# Shaping a nanobody against a Pseudomonas PAAR protein

The target was a PAAR domain-containing protein from Pseudomonas: MQKTAYSPLYNNDVTYEYLRGLDRPPVSEEALATFSPAALAQVRESEAYKQAHPCTGIFRVAAEGGHTRNGGVIVRGTLGVEFRLADGREVAGARVGDCAVYPDGTEAQVVTGAGKANSQMALVGSRLSNGDEIINTPQGSLLLLQRKDVAWPDDFLPDVEN

The starting nanobody was: QVQLVESGGGLVQAGGSLRLSCAASGRTVDDLTVGWFRQAPGKEREFVAAIMRGGLAIYYADSVKGRFTISRDNAKNTVYLQMNSLKPEDTAVYYCAANDYPYGELPNPRWYYYWGQGTQVTVSS

Predicted complex (target, then binder):
Amino acid sequence: MQKTAYSPLYNNDVTYEYLRGLDRPPVSEEALATFSPAALAQVRESEAYKQAHPCTGIFRVAAEGGHTRNGGVIVRGTLGVEFRLADGREVAGARVGDCAVYPDGTEAQVVTGAGKANSQMALVGSRLSNGDEIINTPQGSLLLLQRKDVAWPDDFLPDVEN
Amino acid sequence: QVQLVESGGGLVQAGGSLRLSCAASGRTVDDLTVGWFRQAPGKEREFVAAIMRGGLAIYYADSVKGRFTISRDNAKNTVYLQMNSLKPEDTAVYYCAANDYPYGELPNPRWYYYWGQGTQVTVSS
Repeated sequence: MQKTAYSPLYNNDVTYEYLRGLDRPPVSEEALATFSPAALAQVRESEAYKQAHPCTGIFRVAAEGGHTRNGGVIVRGTLGVEFRLADGREVAGARVGDCAVYPDGTEAQVVTGAGKANSQMALVGSRLSNGDEIINTPQGSLLLLQRKDVAWPDDFLPDVEN
Repeated sequence: QVQLVESGGGLVQAGGSLRLSCAASGRTVDDLTVGWFRQAPGKEREFVAAIMRGGLAIYYADSVKGRFTISRDNAKNTVYLQMNSLKPEDTAVYYCAANDYPYGELPNPRWYYYWGQGTQVTVSS
């Protein structure tokens, strides 16, 4: 395929330092003095929440060009989010119902995602109708955060048995 | 030291349009992820749209896709929310919010550290 160009692929494996960076400390005392009362309240609530529930993991949003474990590629994303990749290409985010295509021409559908509250986004870790799994994505920026003692909804990456 | 100031709210009839502005100071807006949230009386704050720093991604809530467009003007250090085909359900105080991380949970209001004071949008039937 003539359109193939190198770009980084990302998974959910990140360092402890990366996770701590996602919970970056609040702004300086000088900056707080310039905040509206509503903004200050939001910052304090957010910091208390992050202290109680530090980030323990991530799930990156799947997109066109993402690979599955058994050699499929997400070919058309219908999430309605566009990503600009480092190489200048734009790719769409994927959601439940979108397909991976395999070298032999067969297809499988994404069957698990981030749930209704998150627009059924397909994620690195989403399962496919043939039992396969999305293992990477060409965009690294849009992600969901797993937090200590915060449960996901029942429809977030539900178990798929067969 | 990021400050955000919303403007452009007002009263409009159903089917009409408004453009909200979020003027940033203290940082270059291209280095910020900027989101729009809204809150109607008695309801929780709802995600509307976001544009990631550097233009890495644009994301819309399902309820506004196809009607609202988020954009950034680096020369004016401003993010816009163009709201078309407005409905009475769009009535709310609209808040601009930002953070400076290159990654994020765009629909989560706890992900944002800087907030404006809000601008009222009222859509009459």

The site had three parts. The target's L79 to R84 stretch, with S119 and M121, faced CDR2 and the nearby framework. Its S141 to L145 segment paired with the CDR3 backbone, while its surfaces around L22 to V27 and Q42 to K50 met other CDR3 residues.

All structures and binding outcomes here came from computation, and none was measured. Numbering is sequential along each chain rather than by an antibody scheme. Each step mutated the nanobody and was compared with the reference, the best design up to that point.

## CDR2 and the two sides of CDR3

Step 1, G55D in CDR2, was predicted to be beneficial. Glycine and aspartate both only grazed target R84, so no new bond explained the gain, although longer-range attraction between opposite charges may have helped. D55 entered the reference.

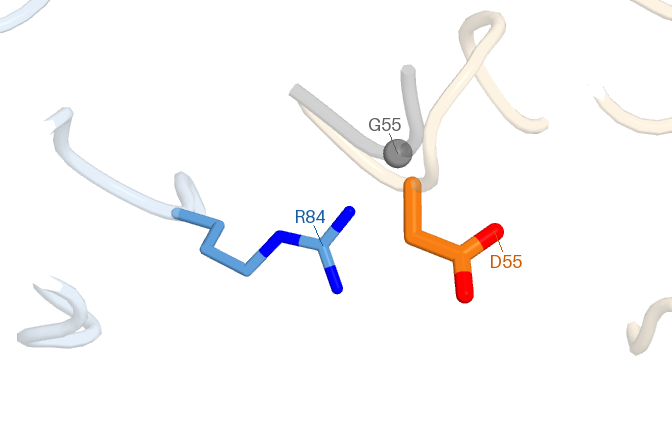
G55D beside target R84, with the old side chain in gray, the new one in orange and target residues in blue. Each close-up shows one of several predicted models, with close polar atoms joined by dashes; only those that persist from model to model count as bonds in the text.

In step 2, the CDR3 mutation R110S was predicted to be deleterious. Arginine had rested against target Y49, whereas serine made only a backbone hydrogen bond to target S46. Binder Y103 also lost its packing on target S141. Serine was probably too short to cover the aromatic ring.

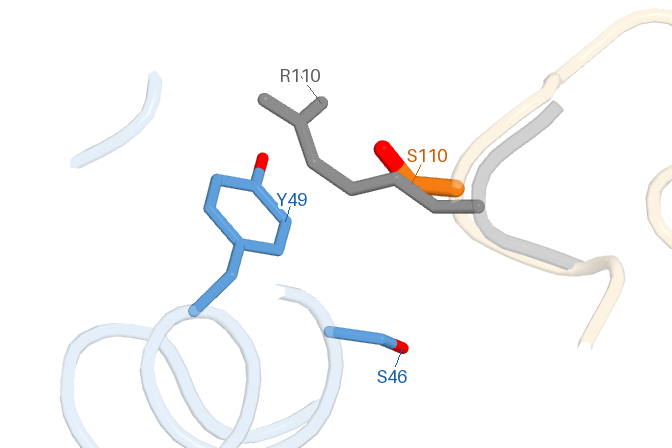
R110S with target S46 and Y49.

Step 3 combined Y59R in CDR2 with P109K in CDR3, and the prediction was strongly deleterious. Y59 had packed against target V81 and M121 and hydrogen-bonded to S119; arginine kept only V81. P109 had skimmed target Q42, and lysine found no lasting partner. Placing a charge on a largely nonpolar patch was a plausible cause, but the two mutations were not separated.

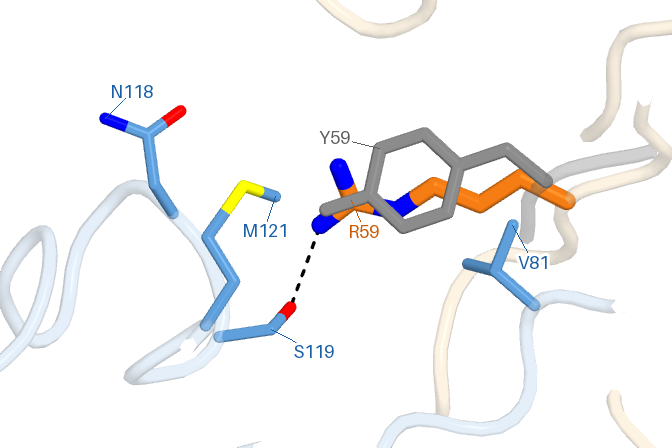
Y59R among target V81, N118, S119 and M121.

Together, I58L in CDR2 and Y103N in CDR3 were predicted to be deleterious in step 4. Position 58 kept its backbone hydrogen bond with target E82. Y103 had lain against target L22 and S141, while the smaller asparagine touched L145 instead. Binder P102 and G104 lost their bonds to target S141, and binder E105 left target L144. New contacts from binder K65 and Y101 apparently did not make up for this loosening of CDR3.

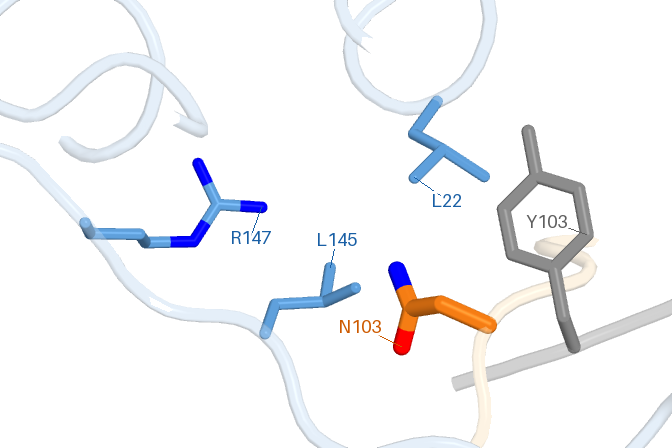
Y103N with target L22, L145 and R147, the old binder laid onto the new pose.

Step 5 tested R110K, which was predicted to be deleterious. Lysine preserved the charge but gave up the packing on target Y49 and held no stable contact. This suggested that arginine's broad, flat end mattered more than its charge alone.

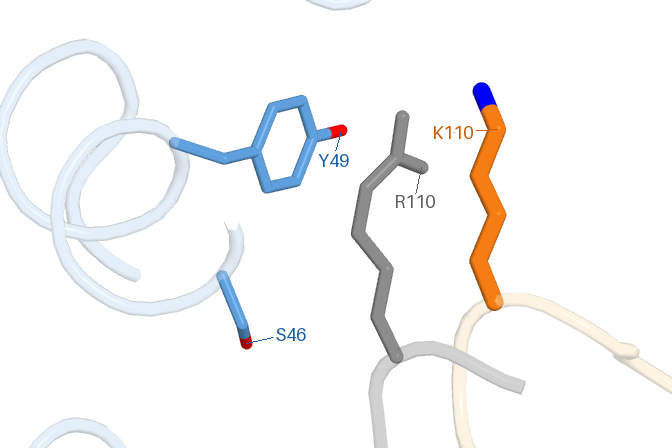
R110K with target S46 and Y49.

For D55V, in step 6, the predicted effect was deleterious. Valine brushed target R84, as aspartate had, and also S141. Such light contacts explained little, but the result fitted a preference for negative charge near R84.

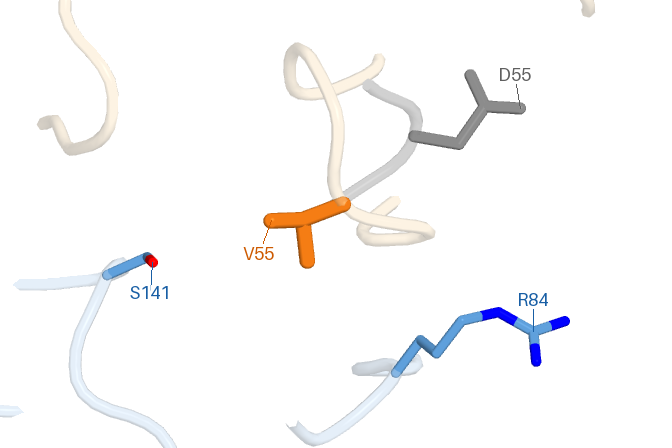
D55V near target R84 and S141.

Step 7 introduced Y112P into CDR3 and was predicted to be strongly deleterious. The tyrosine had only a glancing contact with target Q42, yet the variant could not be placed reliably on the target. Proline restricts the backbone and lacks an amide hydrogen, so it may have distorted a loop that the tyrosine helped to support.

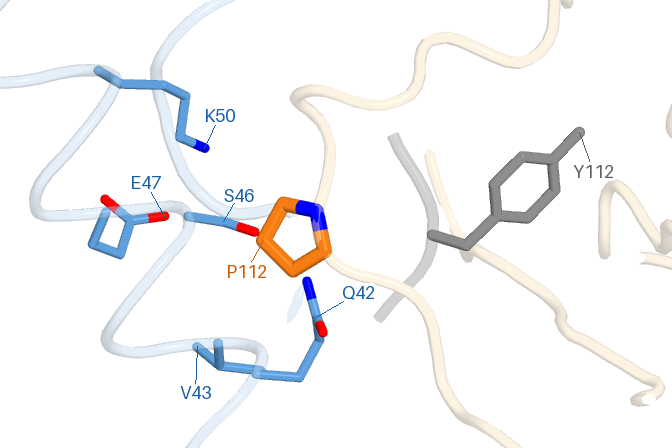
Y112P laid onto the earlier design's pose, with target Q42, V43, S46, E47 and K50.

Step 8 paired Y59F with R110K, a combination predicted to be deleterious. Phenylalanine still covered target V81 and M121 but had no hydroxyl to offer S119. This time K110 did reach target Y49, and its backbone bonded to S46. Elsewhere, binder Q1 and Y101 gained contacts, while P102 lost its bond to target S141. Because R110K had been unfavorable alone, the cost of removing the hydroxyl remained uncertain.

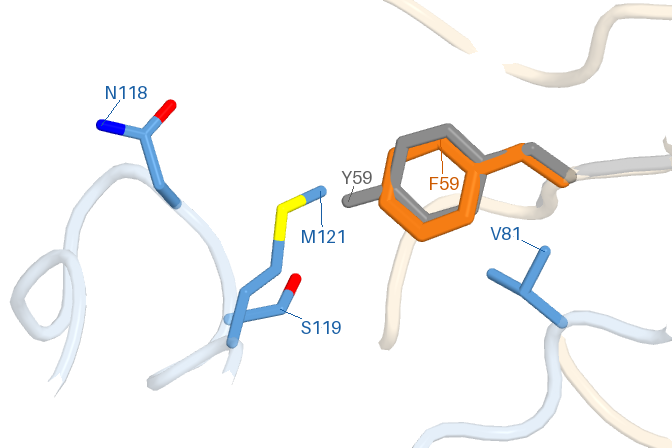
Y59F among target V81, N118, S119 and M121.

## The aromatic end of CDR3

Y113M, in step 9, was predicted to be deleterious. The tyrosine had spanned target P26, V27 and V43 and hydrogen-bonded to K50, whereas methionine retained only P26. Binder Y101 and Y114 also came away from target P26 and F35, respectively. A flexible, nonpolar chain seemed to replace neither the ring nor its polar tip.

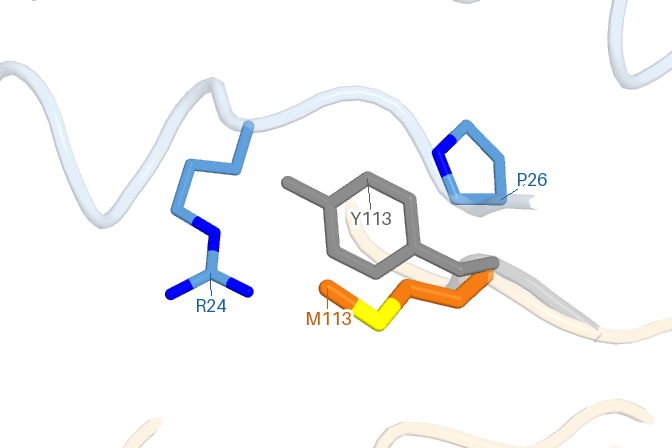
Y113M with target R24 and P26, the old binder laid onto the new pose.

Step 10 made the mutation W111L, with a deleterious predicted result. Tryptophan had packed against target L145, but leucine made no persistent contact, probably for lack of reach. Binder Y101 and Y103 found new partners, while P102 and Y103 lost contact with target S141, and E105 with target L144.

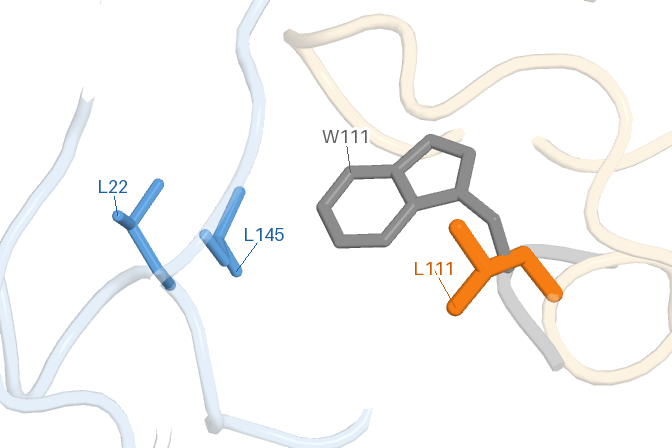
W111L with target L22 and L145.

In step 11, R110F and Y113D were jointly predicted to be beneficial. Where arginine had touched only Y49, phenylalanine lay along the target helix across E45, S46 and Y49. Aspartate traded the tyrosine's packing and hydrogen bond for salt bridges with target R24 and K50. Binder Y101 shifted from target P26 to R24, which binder W111 also engaged. A ring on the helix and an acid between two bases both made chemical sense, though neither could be credited alone. Both joined D55 in the reference.

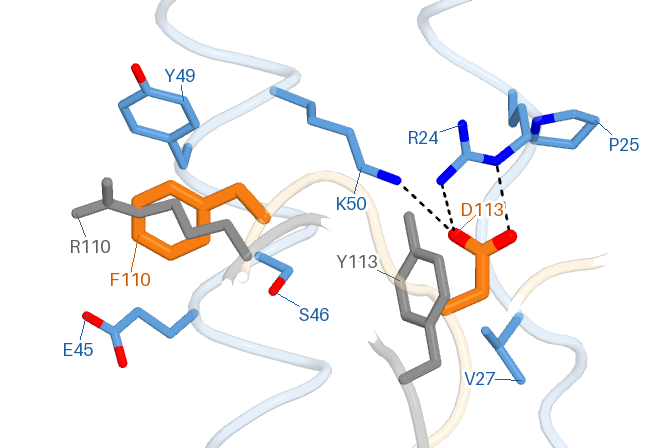
R110F and Y113D with target R24, P25, V27, E45, S46, Y49 and K50.

## Around target S141

Step 12, G104H in CDR3, was predicted to be deleterious. The backbone hydrogen bonds to target S141 and L143 survived, but binder P102 and Y103 lost their hold on S141, and binder E105 left target L144. Gains elsewhere included a salt bridge from E105 to target R147. Adding a bulky side chain may have displaced the neighboring residues.

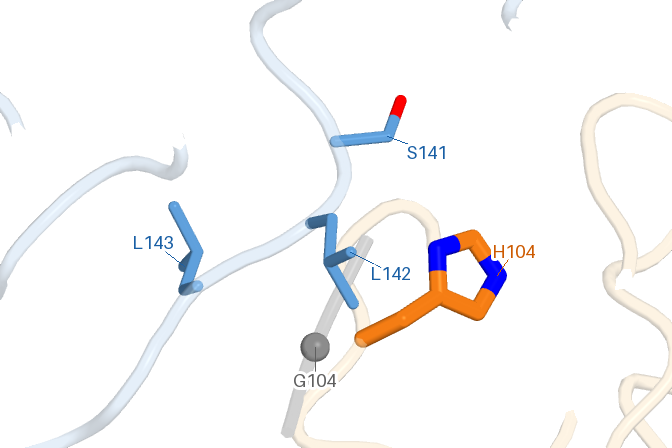
G104H against target S141, L142 and L143.

The prediction for M52R in CDR2, step 13, was strongly deleterious. Methionine's packing on target S141 became a hydrogen bond from arginine. Meanwhile, binder L56 lost its backbone pairing with target R84, binder P102 lost its bond to S141, and binder Y103 exchanged target L22 for G140. The longer, charged side chain appeared to unsettle both loops.

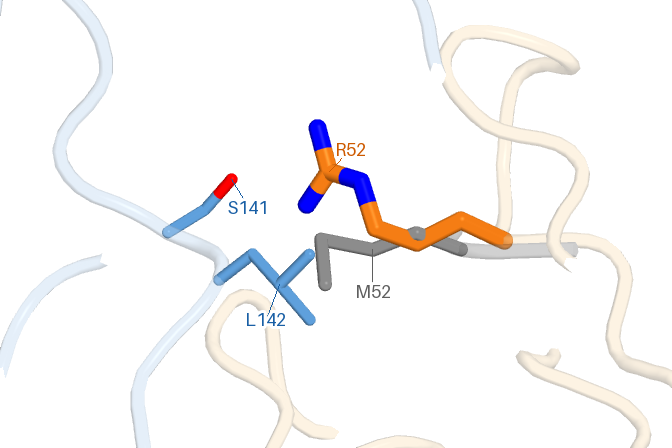
M52R beside target S141 and L142.

## CDR3 and the target helices

P109R was predicted to be beneficial in step 14. Proline had merely grazed target S46, whereas arginine hydrogen-bonded to target Q42 and formed a salt bridge with E45. A long, basic side chain plausibly suited this polar, acidic stretch of helix. Although binder P102 lost its bond to target S141, R109 was carried forward in the reference.

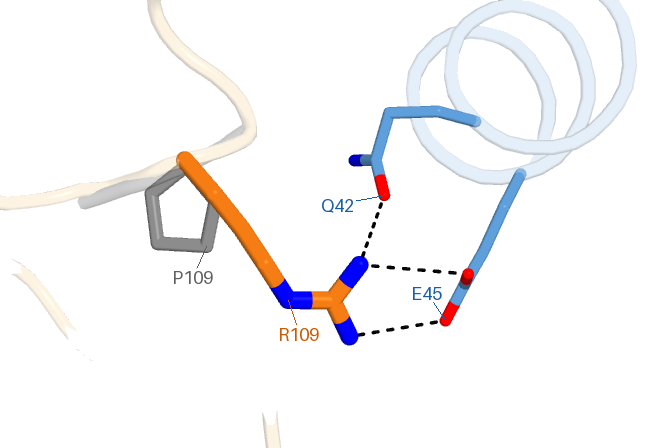
P109R with target Q42 and E45.

Step 15 combined P102T with R109K and was predicted to be neutral, so the reference stood. Threonine, like proline, sat at the margin of target S141. Lysine replaced arginine's bonds with light contacts to target Q42, E45 and S46. Positive charge near E45 may therefore have been enough, unless threonine offset a loss.

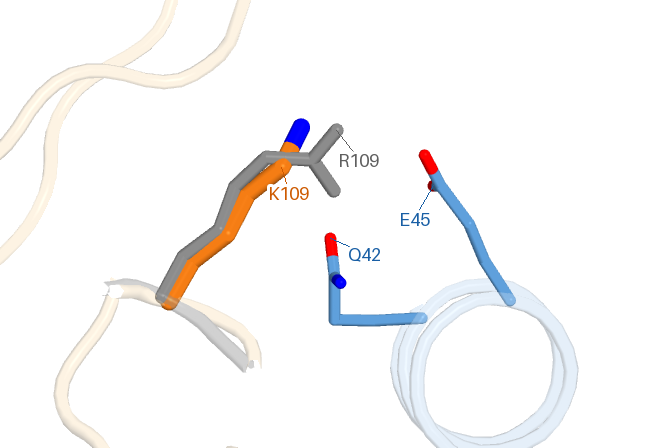
R109K with target Q42 and E45.

In step 16, Y101R was predicted to be beneficial and became part of the reference. The tyrosine had leaned on target R24; arginine instead hydrogen-bonded to the backbone of target G21 and L22. Binder D113 and Y114 gained packing on target P26 and V27, respectively. Backbone carbonyls are good partners for arginine, and these gains apparently outweighed the costs: R101 lay near the like charge of R24, D113 lost its salt bridge to R24, and binder R109 lost its bond to target Q42.

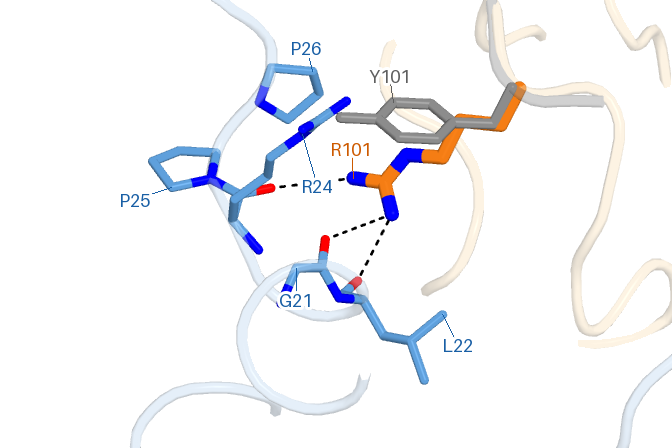
Y101R with target G21, L22, R24, P25 and P26.

Step 17, F110G, was predicted to be strongly deleterious. Phenylalanine had covered target E45, S46 and Y49, with its backbone bonded to S46. With glycine, no dependable binding arrangement emerged. Removing the side chain probably both uncovered the helix and made the loop more flexible.

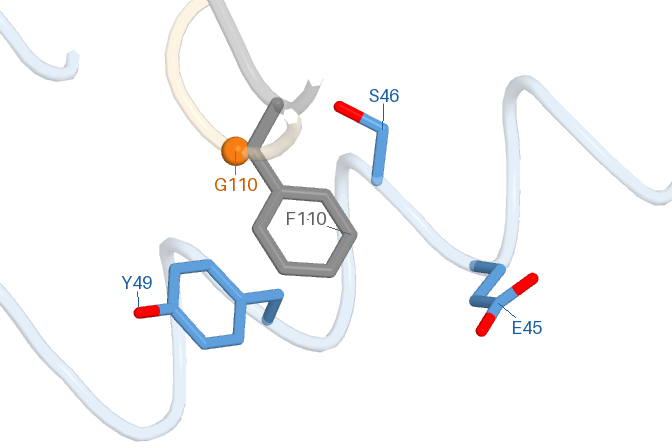
F110G with target E45, S46 and Y49.

## The whole interface

The best design carried G55D, Y101R, P109R, R110F and Y113D. It was predicted to be far better than the start, and its interface was modelled with confidence.

Its sequence was: QVQLVESGGGLVQAGGSLRLSCAASGRTVDDLTVGWFRQAPGKEREFVAAIMRGDLAIYYADSVKGRFTISRDNAKNTVYLQMNSLKPEDTAVYYCAANDRPYGELPNRFWYDYWGQGTQVTVSS

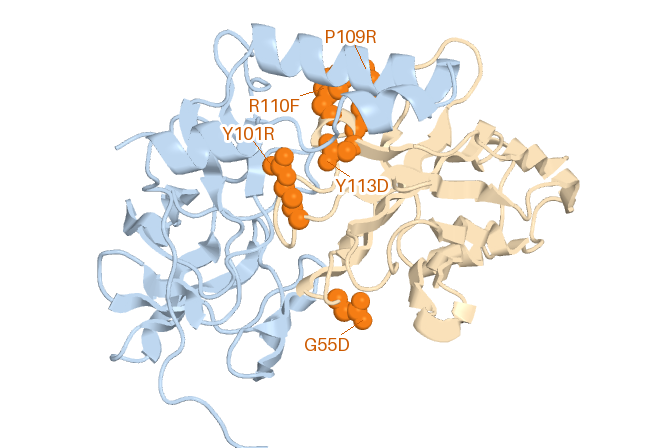
The final complex, with the target in pale blue, the binder in pale orange and the side chains that differ from the start as orange spheres.

The predictions favored a binder whose CDR3 paired with the target's S141 to L145 segment through a glycine at 104, with large aromatics at 103 and 111 covering target L22 and L145. Along the target's Q42 to K50 helix, they favored a basic residue at binder position 109 and a broad, flat side chain at 110. Phenylalanine did best there, in company with aspartate at 113, which ended up against target P26 and V27 without its earlier salt bridges. Arginine at 101 suited the target backbone at G21 and L22. In CDR2, the preferred residues were methionine at 52, an acid at 55 near target R84, and tyrosine at 59, although 59 was only changed alongside other positions.

The predictions went most strongly against arginine at binder position 52, glycine at 110, proline at 112 and the pairing of Y59R with P109K. They also disfavored histidine at 104, valine at 55, serine or lysine at 110, and leucine or methionine in place of the rings at 111 and 113, respectively.